# Fitting a helical minibinder to a glucosaminidase domain

This site poses a problem of mixed chemistry. Aliphatic and aromatic side chains lie beside lysine, arginine and exposed backbone, so a binder has to cover nonpolar surface without stranding the polar groups around it. The target was a glucosaminidase domain-containing protein from Bacteroidales, possibly a single domain of it, and the binder had 88 residues.

Target sequence: MQNTIKNKNQAENNLPELTIPNLYKEIIRNGVIYPKMVLAQAILETRWFRSSVCRNKYNLFELTNPHTGKYYEFNHSTESVRAYFTKVQYKYKGGNYLLWLDEIGYAENPNYIMIVVDIMRGL

Starting binder: NETEPDPNDTPEEKEIKRKARFIAKQVKNLKGVTLDTTVLRKLIRKALNGEDITEYMAAFEKQLRSLGVSEQDVENLAFLVKLMGEPN

The two are predicted to dock like this:
């Protein structure tokens, strides 16, 4: 009920429903590194797929356009998974991934890294 | 609380409790209820050790349904527990 979000293009394109298993598969399919961690980020960012940014813009990671300061708008959640790879991970050169996210200022919340650590320690 | 840290916990017990607390937090977020983690902790132990989880997973899923967790969220939570047994 509350965790399934139907994308407006789903029936026309046979795109997967947004579920935890489907999201993990999409993360793997795109070659995303640290797939458990990235899954954790999506759950956190969307509050279990209930955030308005997730529901209205299909943006699982609250990705913002640095030129406009606005959230990217997608047509399906799978596009935001692709965008996470192409807009965030492509810059990663190694080392501790969570420390790197903190160094680049990935999130405005100063407690973000500790929150992600807590989720990852559970997975 | 059955998942509270105990100074005498082994590293395995600490990990099982940590993972159980994570799942219980998700159940509380989804339905506002406190999950009894007895079945879940046994399920997590088996998952971490690569053992057959079929019976304990079925019991856990039944428990979630009895708490009013939706079919989709049962599937989501079960998947997260299965993922705990996979290497990072």
């Amino acid at each position: 009920m509350q965790n399934t979000i139907k994308n407006k293009n789903q029936a026309e394109n046979n795109l997967p429903e947004l579920t935890i298993p489907n999201l993990y598969k999409e993360i793997i399919r795109n070659g995303v590194i640290y797939p458990k961690m990235v899954l954790a980020q999506a759950i956190l960012e969307t509050r279990w797929f209930r955030s308005s940014v997730c529901r209205n813009k299909y943006n699982l990671f609250e990705l913002t356009n640095p030129h406009t300061g606005k959230y990217y708008e997608f047509n399906h959640s799978t596009e935001s998974v692709r965008a996470y790879f192409t807009k965030v991970q492509y810059k990663y050169k190694g080392g501790n991934y969570l420390l790197w996210l903190d160094e680049i200022g990935y999130a405005e919340n100063p407690n973000y890294i500790m929150i992600v650590v807590d989720i990852m320690r559970g997975l | 609380n059955e998942t509270e840290p105990d100074p005498n916990d082994t590293p395995e017990e600490k990990e099982i409790k940590r993972k159980a607390r994570f799942i219980a937090k998700q159940v509380k977020n989804l339905k506002g209820v406190t999950l009894d983690t007895t079945v879940l902790r046994k399920l997590i132990r088996k998952a971490l050790n690569g053992e057959d989880i079929t019976e304990y997973m079925a019991a856990f899923e039944k428990q979630l349904r009895s708490l009013g967790v939706s079919e989709q969220d049962v599937e989501n939570l079960a998947f997260l527990v299965k993922l705990m047994g996979e290497p990072n």

All structures and binding outcomes here were computed, and none was checked by experiment. Each design was made from, and compared with, the best one so far, called the baseline. Swaps always name binder residues.

## Helix 4 and its surroundings

The first swap was L80F, in helix 4, where the leucine lay against target I20, W48 and L123. Predicted affinity decreased sharply. No reliable binding geometry emerged, perhaps because the rigid ring was too bulky for the space.

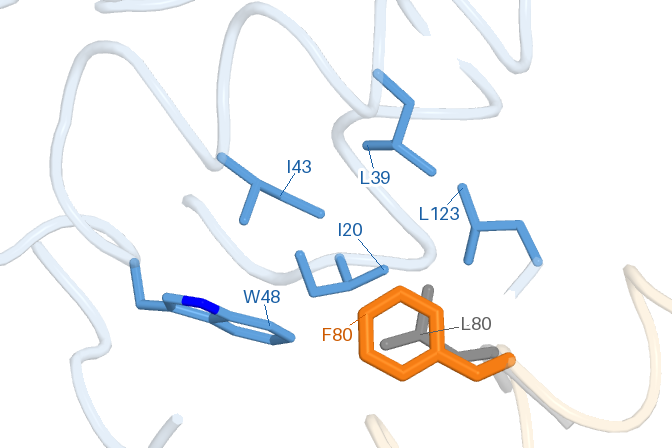
L80F near target I20, W48 and L123, with the old side chain in gray, the new one in orange and target residues in blue. Here and below, any dashes link polar atoms that lie close in one sampled model; some don't hold up in repeat predictions, and the text doesn't count them.

R18D/F79E introduced two acids. R18, in helix 1, had touched target R121 and hydrogen-bonded to its backbone despite their like charges, while F79 covered target I20, P21 and Y24. The pair was predicted to weaken binding greatly. D18 lost the hydrogen bond and E79 no longer reached Y24, so either swap could have outweighed any relief of charge repulsion.

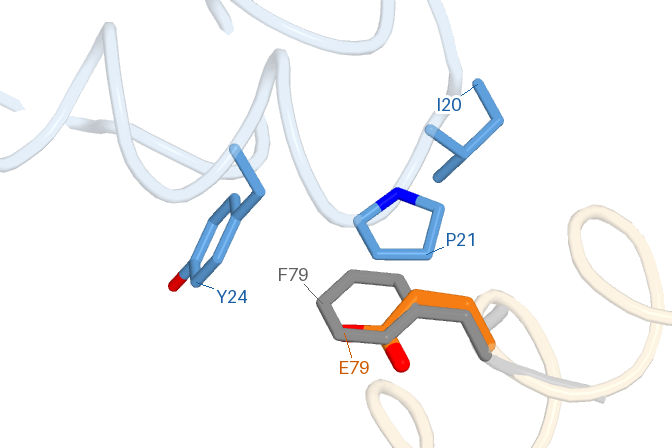
F79E beside target I20, P21 and Y24.

S70Y replaced a loop serine that had no lasting contact with the target. Predicted affinity stayed about level. The tyrosine found no steady partner either, and the baseline was kept.

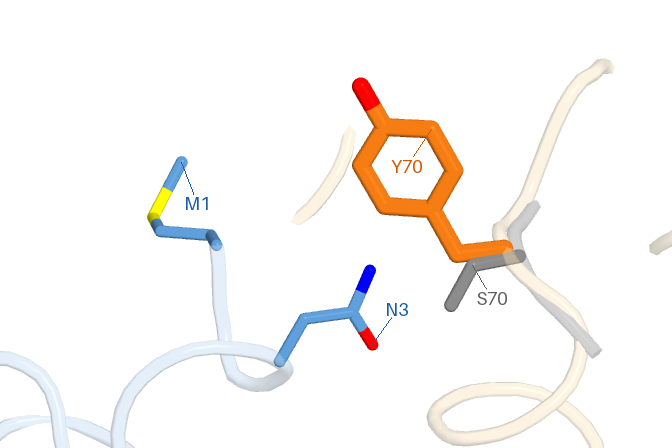
S70Y with target M1 and N3.

L80V shortened the side chain lying among target I20, W48 and L123. This was predicted to weaken binding. Valine kept W48 and L123 but lost I20, which suggested that reach mattered as well as nonpolar character.

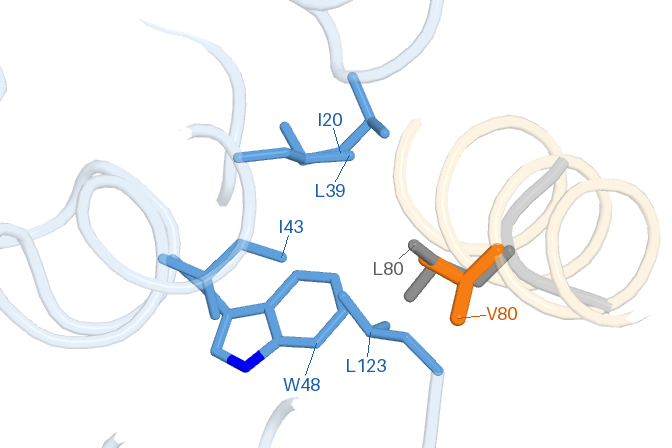
L80V among target I20, L39, I43, W48 and L123.

L77Q/L80M changed two leucines of helix 4, both of which touched target W48. A large decrease in predicted affinity followed. Q77 lost steady contact, M80 missed target I20, and binder K19 and F22 lost contacts with target L123. Packing seemed to loosen broadly, though the two swaps could not be separated.

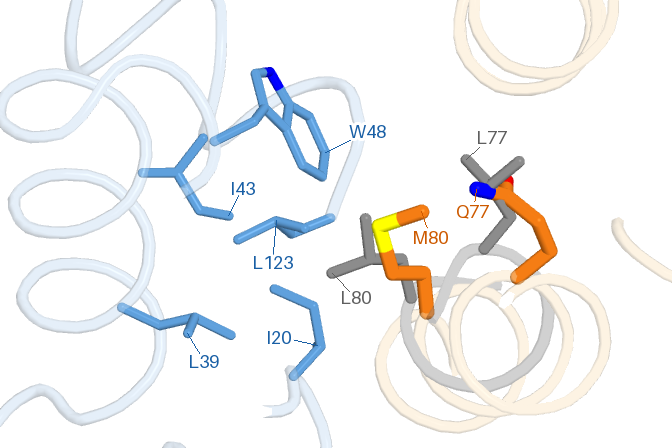
L77Q/L80M near target I20, W48 and L123.

R18K/L80A altered both the arginine against target R121 and the leucine against I20, W48 and L123. Binding was predicted to be much weaker. The binder could not be placed with confidence. Alanine may have left a cavity, but the lysine could also have contributed.

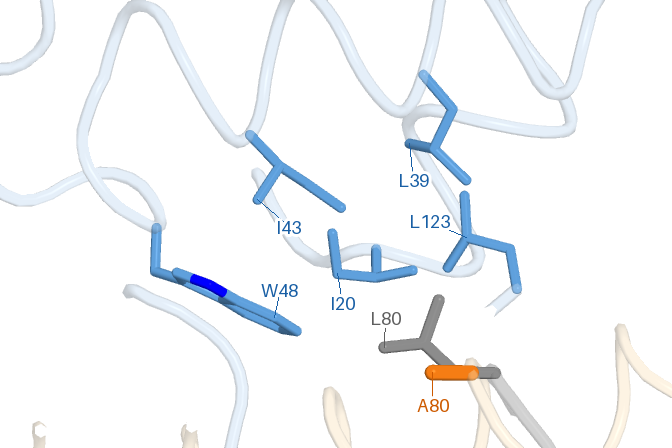
L80A facing target I20, W48 and L123.

With L80D, a carboxylate took over the leucine's place beside target I20, W48 and L123. Predicted affinity decreased steeply. Again no dependable pose was found, plausibly because stripping water from a charge is costly among nonpolar neighbors.

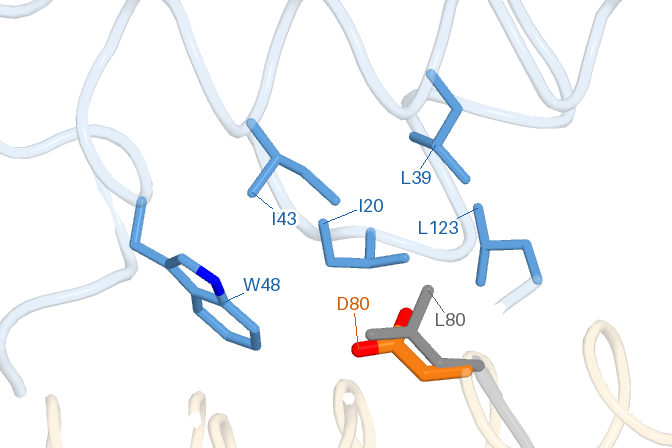
L80D laid onto the earlier design's pose, near target I20, W48 and L123.

E75H/L80Q combined a neutral amide in place of that leucine with a histidine for the glutamate resting on target P21. Predicted affinity was essentially unchanged, so the baseline stood.

H75 kept P21, while Q80 only grazed I20. Elsewhere, binder F22 gained target W48, and binder N88 reached target M120 and the backbone of K36, although binder K19, F22 and Q26 each lost an interaction. This rearrangement may have compensated for the missing leucine, but it did not show that glutamine alone would be tolerated.

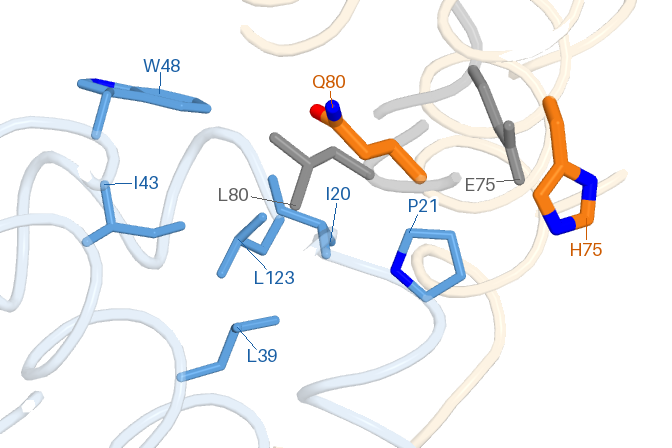
E75H/L80Q near target I20, P21, W48 and L123.

## Helices 1 and 4 and the flanking positions

F22M/L80F moved an aromatic ring from helix 1 to helix 4. F22 had rested on target I119, G122 and L123, the last of these shared with L80. The exchange was predicted to weaken binding severely. As with L80F alone, there was no credible pose, so methionine apparently did not make room for the ring.

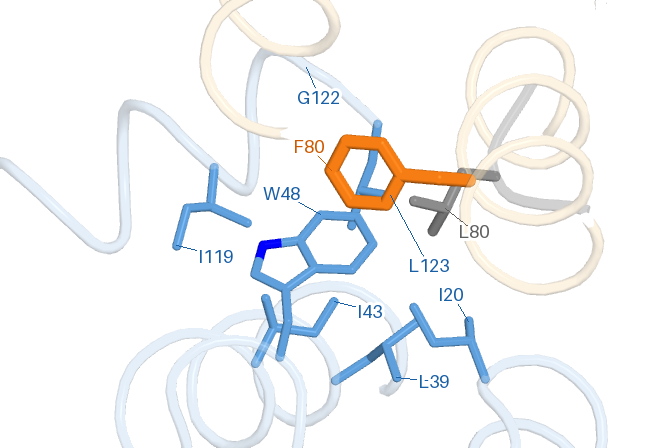
L80F, from F22M/L80F, near target I20, W48, I119 and L123.

N76W replaced a helix 4 asparagine that hydrogen-bonded to the backbone of target I20 and nestled against I20 and W48. Predicted affinity decreased greatly. The binder took a different pose, with W76 on target M114, D118 and R121. The indole probably could not fit where the small amide had been.

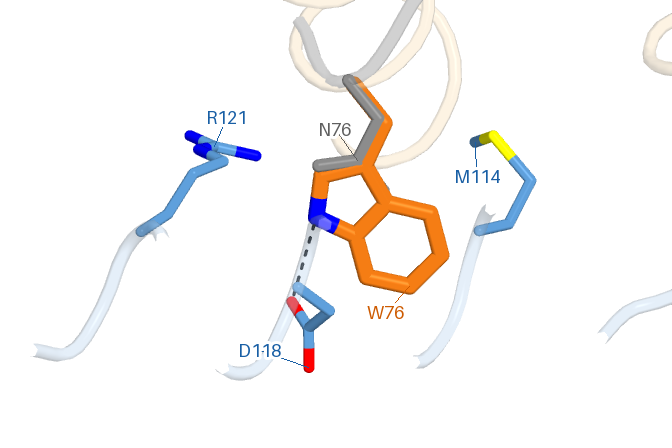
N76W near target M114, D118 and R121, with the old binder laid onto the new pose.

S66K added a positive charge in helix 3, where the serine had no stable target contact. The prediction hardly moved. Lysine made no steady contact either, and the swap was not kept.

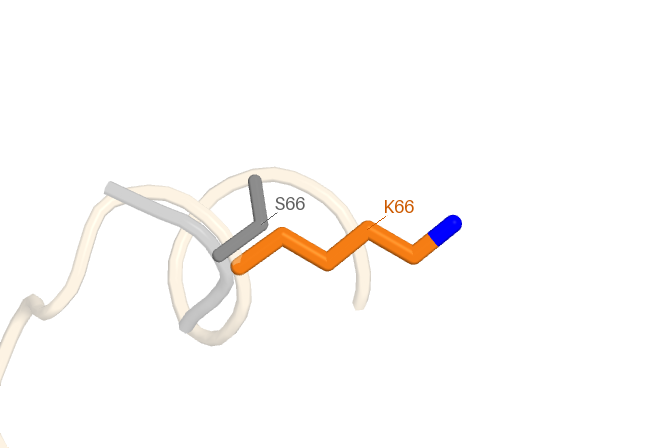
S66K, with no target residue close enough to draw.

F22L put a smaller hydrophobe in place of the ring on target I119, G122 and L123. The model predicted weaker binding. L22 lost I119, and binder M84 shifted from target L123 to G122. A new hydrogen bond from binder K19 to the G122 backbone apparently did not repay the lost reach.

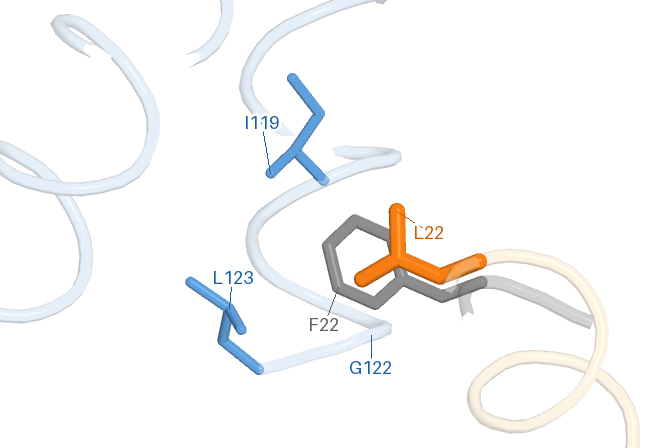
F22L beside target I119, G122 and L123.

Q26F removed a helix 1 glutamine that both touched and hydrogen-bonded to target W48. Predicted affinity held roughly steady, leaving the baseline in place. F26 met I43 as well as W48, and binder D73 now hydrogen-bonded to W48, while binder K19 lost its bond to the target L123 backbone. Gains and losses may have cancelled.

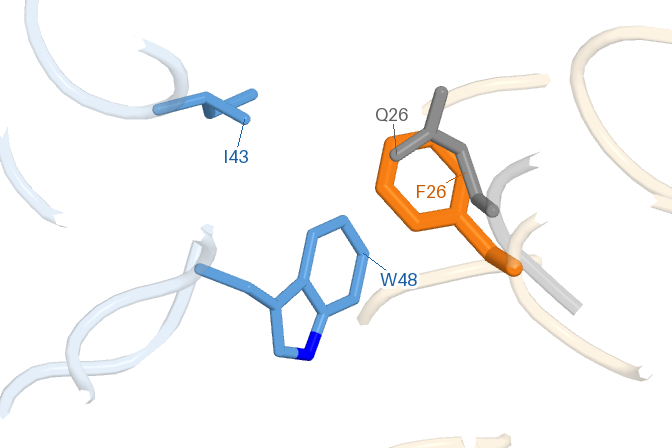
Q26F next to target I43 and W48.

F79M exchanged the ring over target I20, P21 and Y24 for a flexible chain. Predicted affinity decreased. Methionine touched the same residues and binder N88 gained target M120, but binder N76 and L77 slipped off W48, and F22 off L123. The ring may have helped to seat the whole binder.

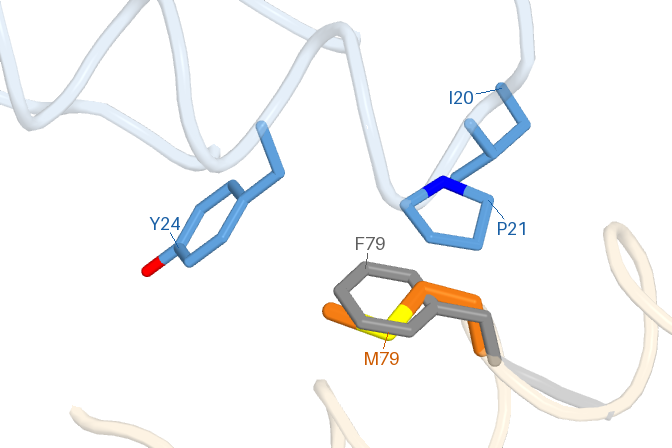
F79M against target I20, P21 and Y24.

## Helix 2 and the residues around target W48

A47V enlarged a helix 2 alanine that had no persistent contact with the target. The swap was predicted to strengthen binding, and this design became the baseline. V47 made no steady contact itself, but binder L80 now also reached target I43. A shift in the binder's internal packing was one possible cause, though the contacts did not establish it.

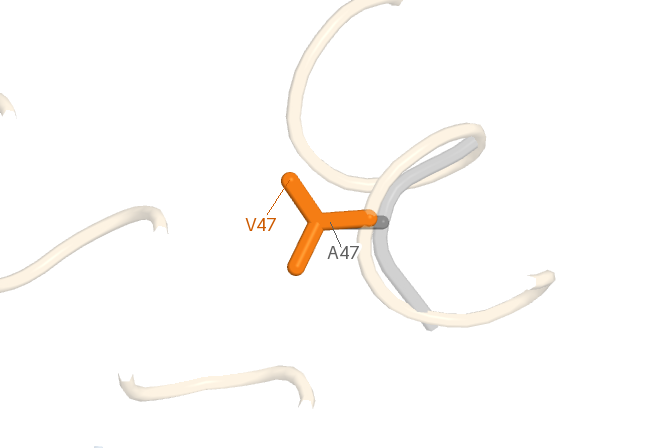
A47V, with no target residue near enough to show.

Q26L/K82E was built on A47V. Q26 had hydrogen-bonded to and leaned on target W48, whereas K82, in helix 4, had no regular partner on the target. Predicted affinity increased, and both swaps joined the baseline.

L26 lay against W48, binder D73 supplied a hydrogen bond to it, and binder N88 gained target M120. Leucine may have suited the indole's nonpolar surface, but Q26F had recruited D73 without a net gain. E82 made no steady contact yet changed the binder's charge, so neither swap could take sole credit.

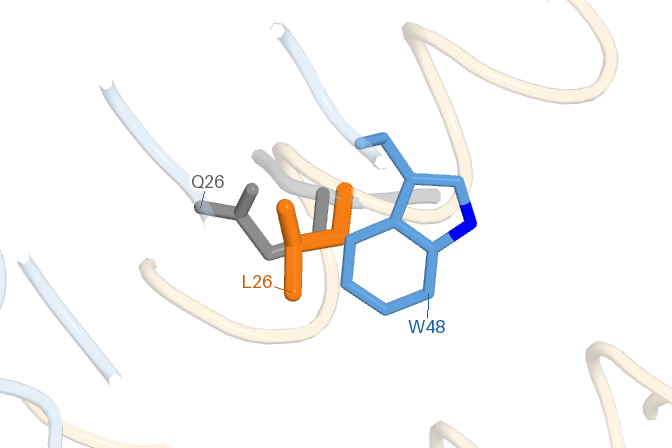
Q26L against target W48.

N76F placed a ring where the asparagine bonded to the backbone of target I20 and touched W48. Binding was predicted to weaken drastically. No trustworthy pose remained. Like tryptophan, phenylalanine probably crowded the site while failing to replace the backbone hydrogen bond.

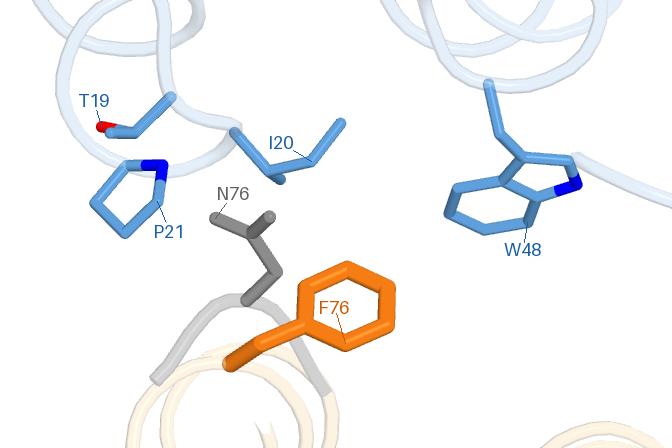
N76F near target T19, I20, P21 and W48.

## The whole interface

The best design overall was Q26L/A47V/K82E. It had a confidently modelled interface and far higher predicted affinity than the starting binder.

Final binder: NETEPDPNDTPEEKEIKRKARFIAKLVKNLKGVTLDTTVLRKLIRKVLNGEDITEYMAAFEKQLRSLGVSEQDVENLAFLVELMGEPN

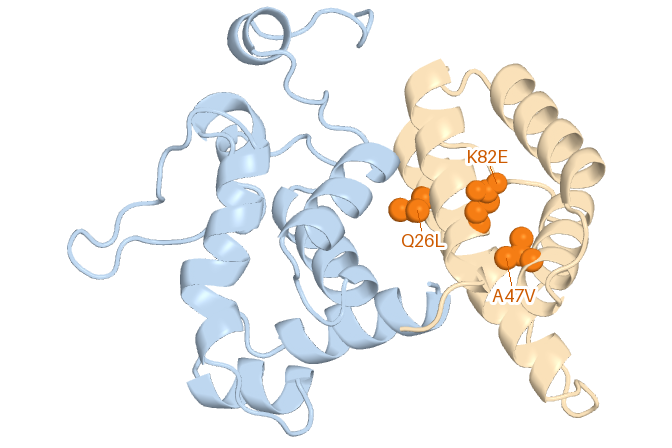
The final complex, with the target in pale blue, the binder in pale orange and side chains that differ from the start as orange spheres.

The predictions favored a closely fitted nonpolar core supplied by helices 1 and 4. Binder position 80 was best served by leucine, against target I20, I43, W48 and L123. Phenylalanine was preferred at binder 22, reaching target I119, and at binder 79, covering target I20, P21 and Y24. Binder leucines 26, 30 and 77 flanked target W48.

Around that core, the favored design kept a small amide at binder 76 for the target I20 backbone, and binder D73 for target W48. Binder R18 and K19 bonded to backbone at the target's C terminus, while L83, E86 and N88 engaged target K36. Away from direct contact, the predictions favored valine at binder 47, and glutamate at 82 was tested only together with L26.

They argued against aromatic bulk at binder 76 or 80, a shorter or charged side chain at 80, and removal of the rings at 22 or 79. Larger residues at 66 and 70 brought no predicted benefit.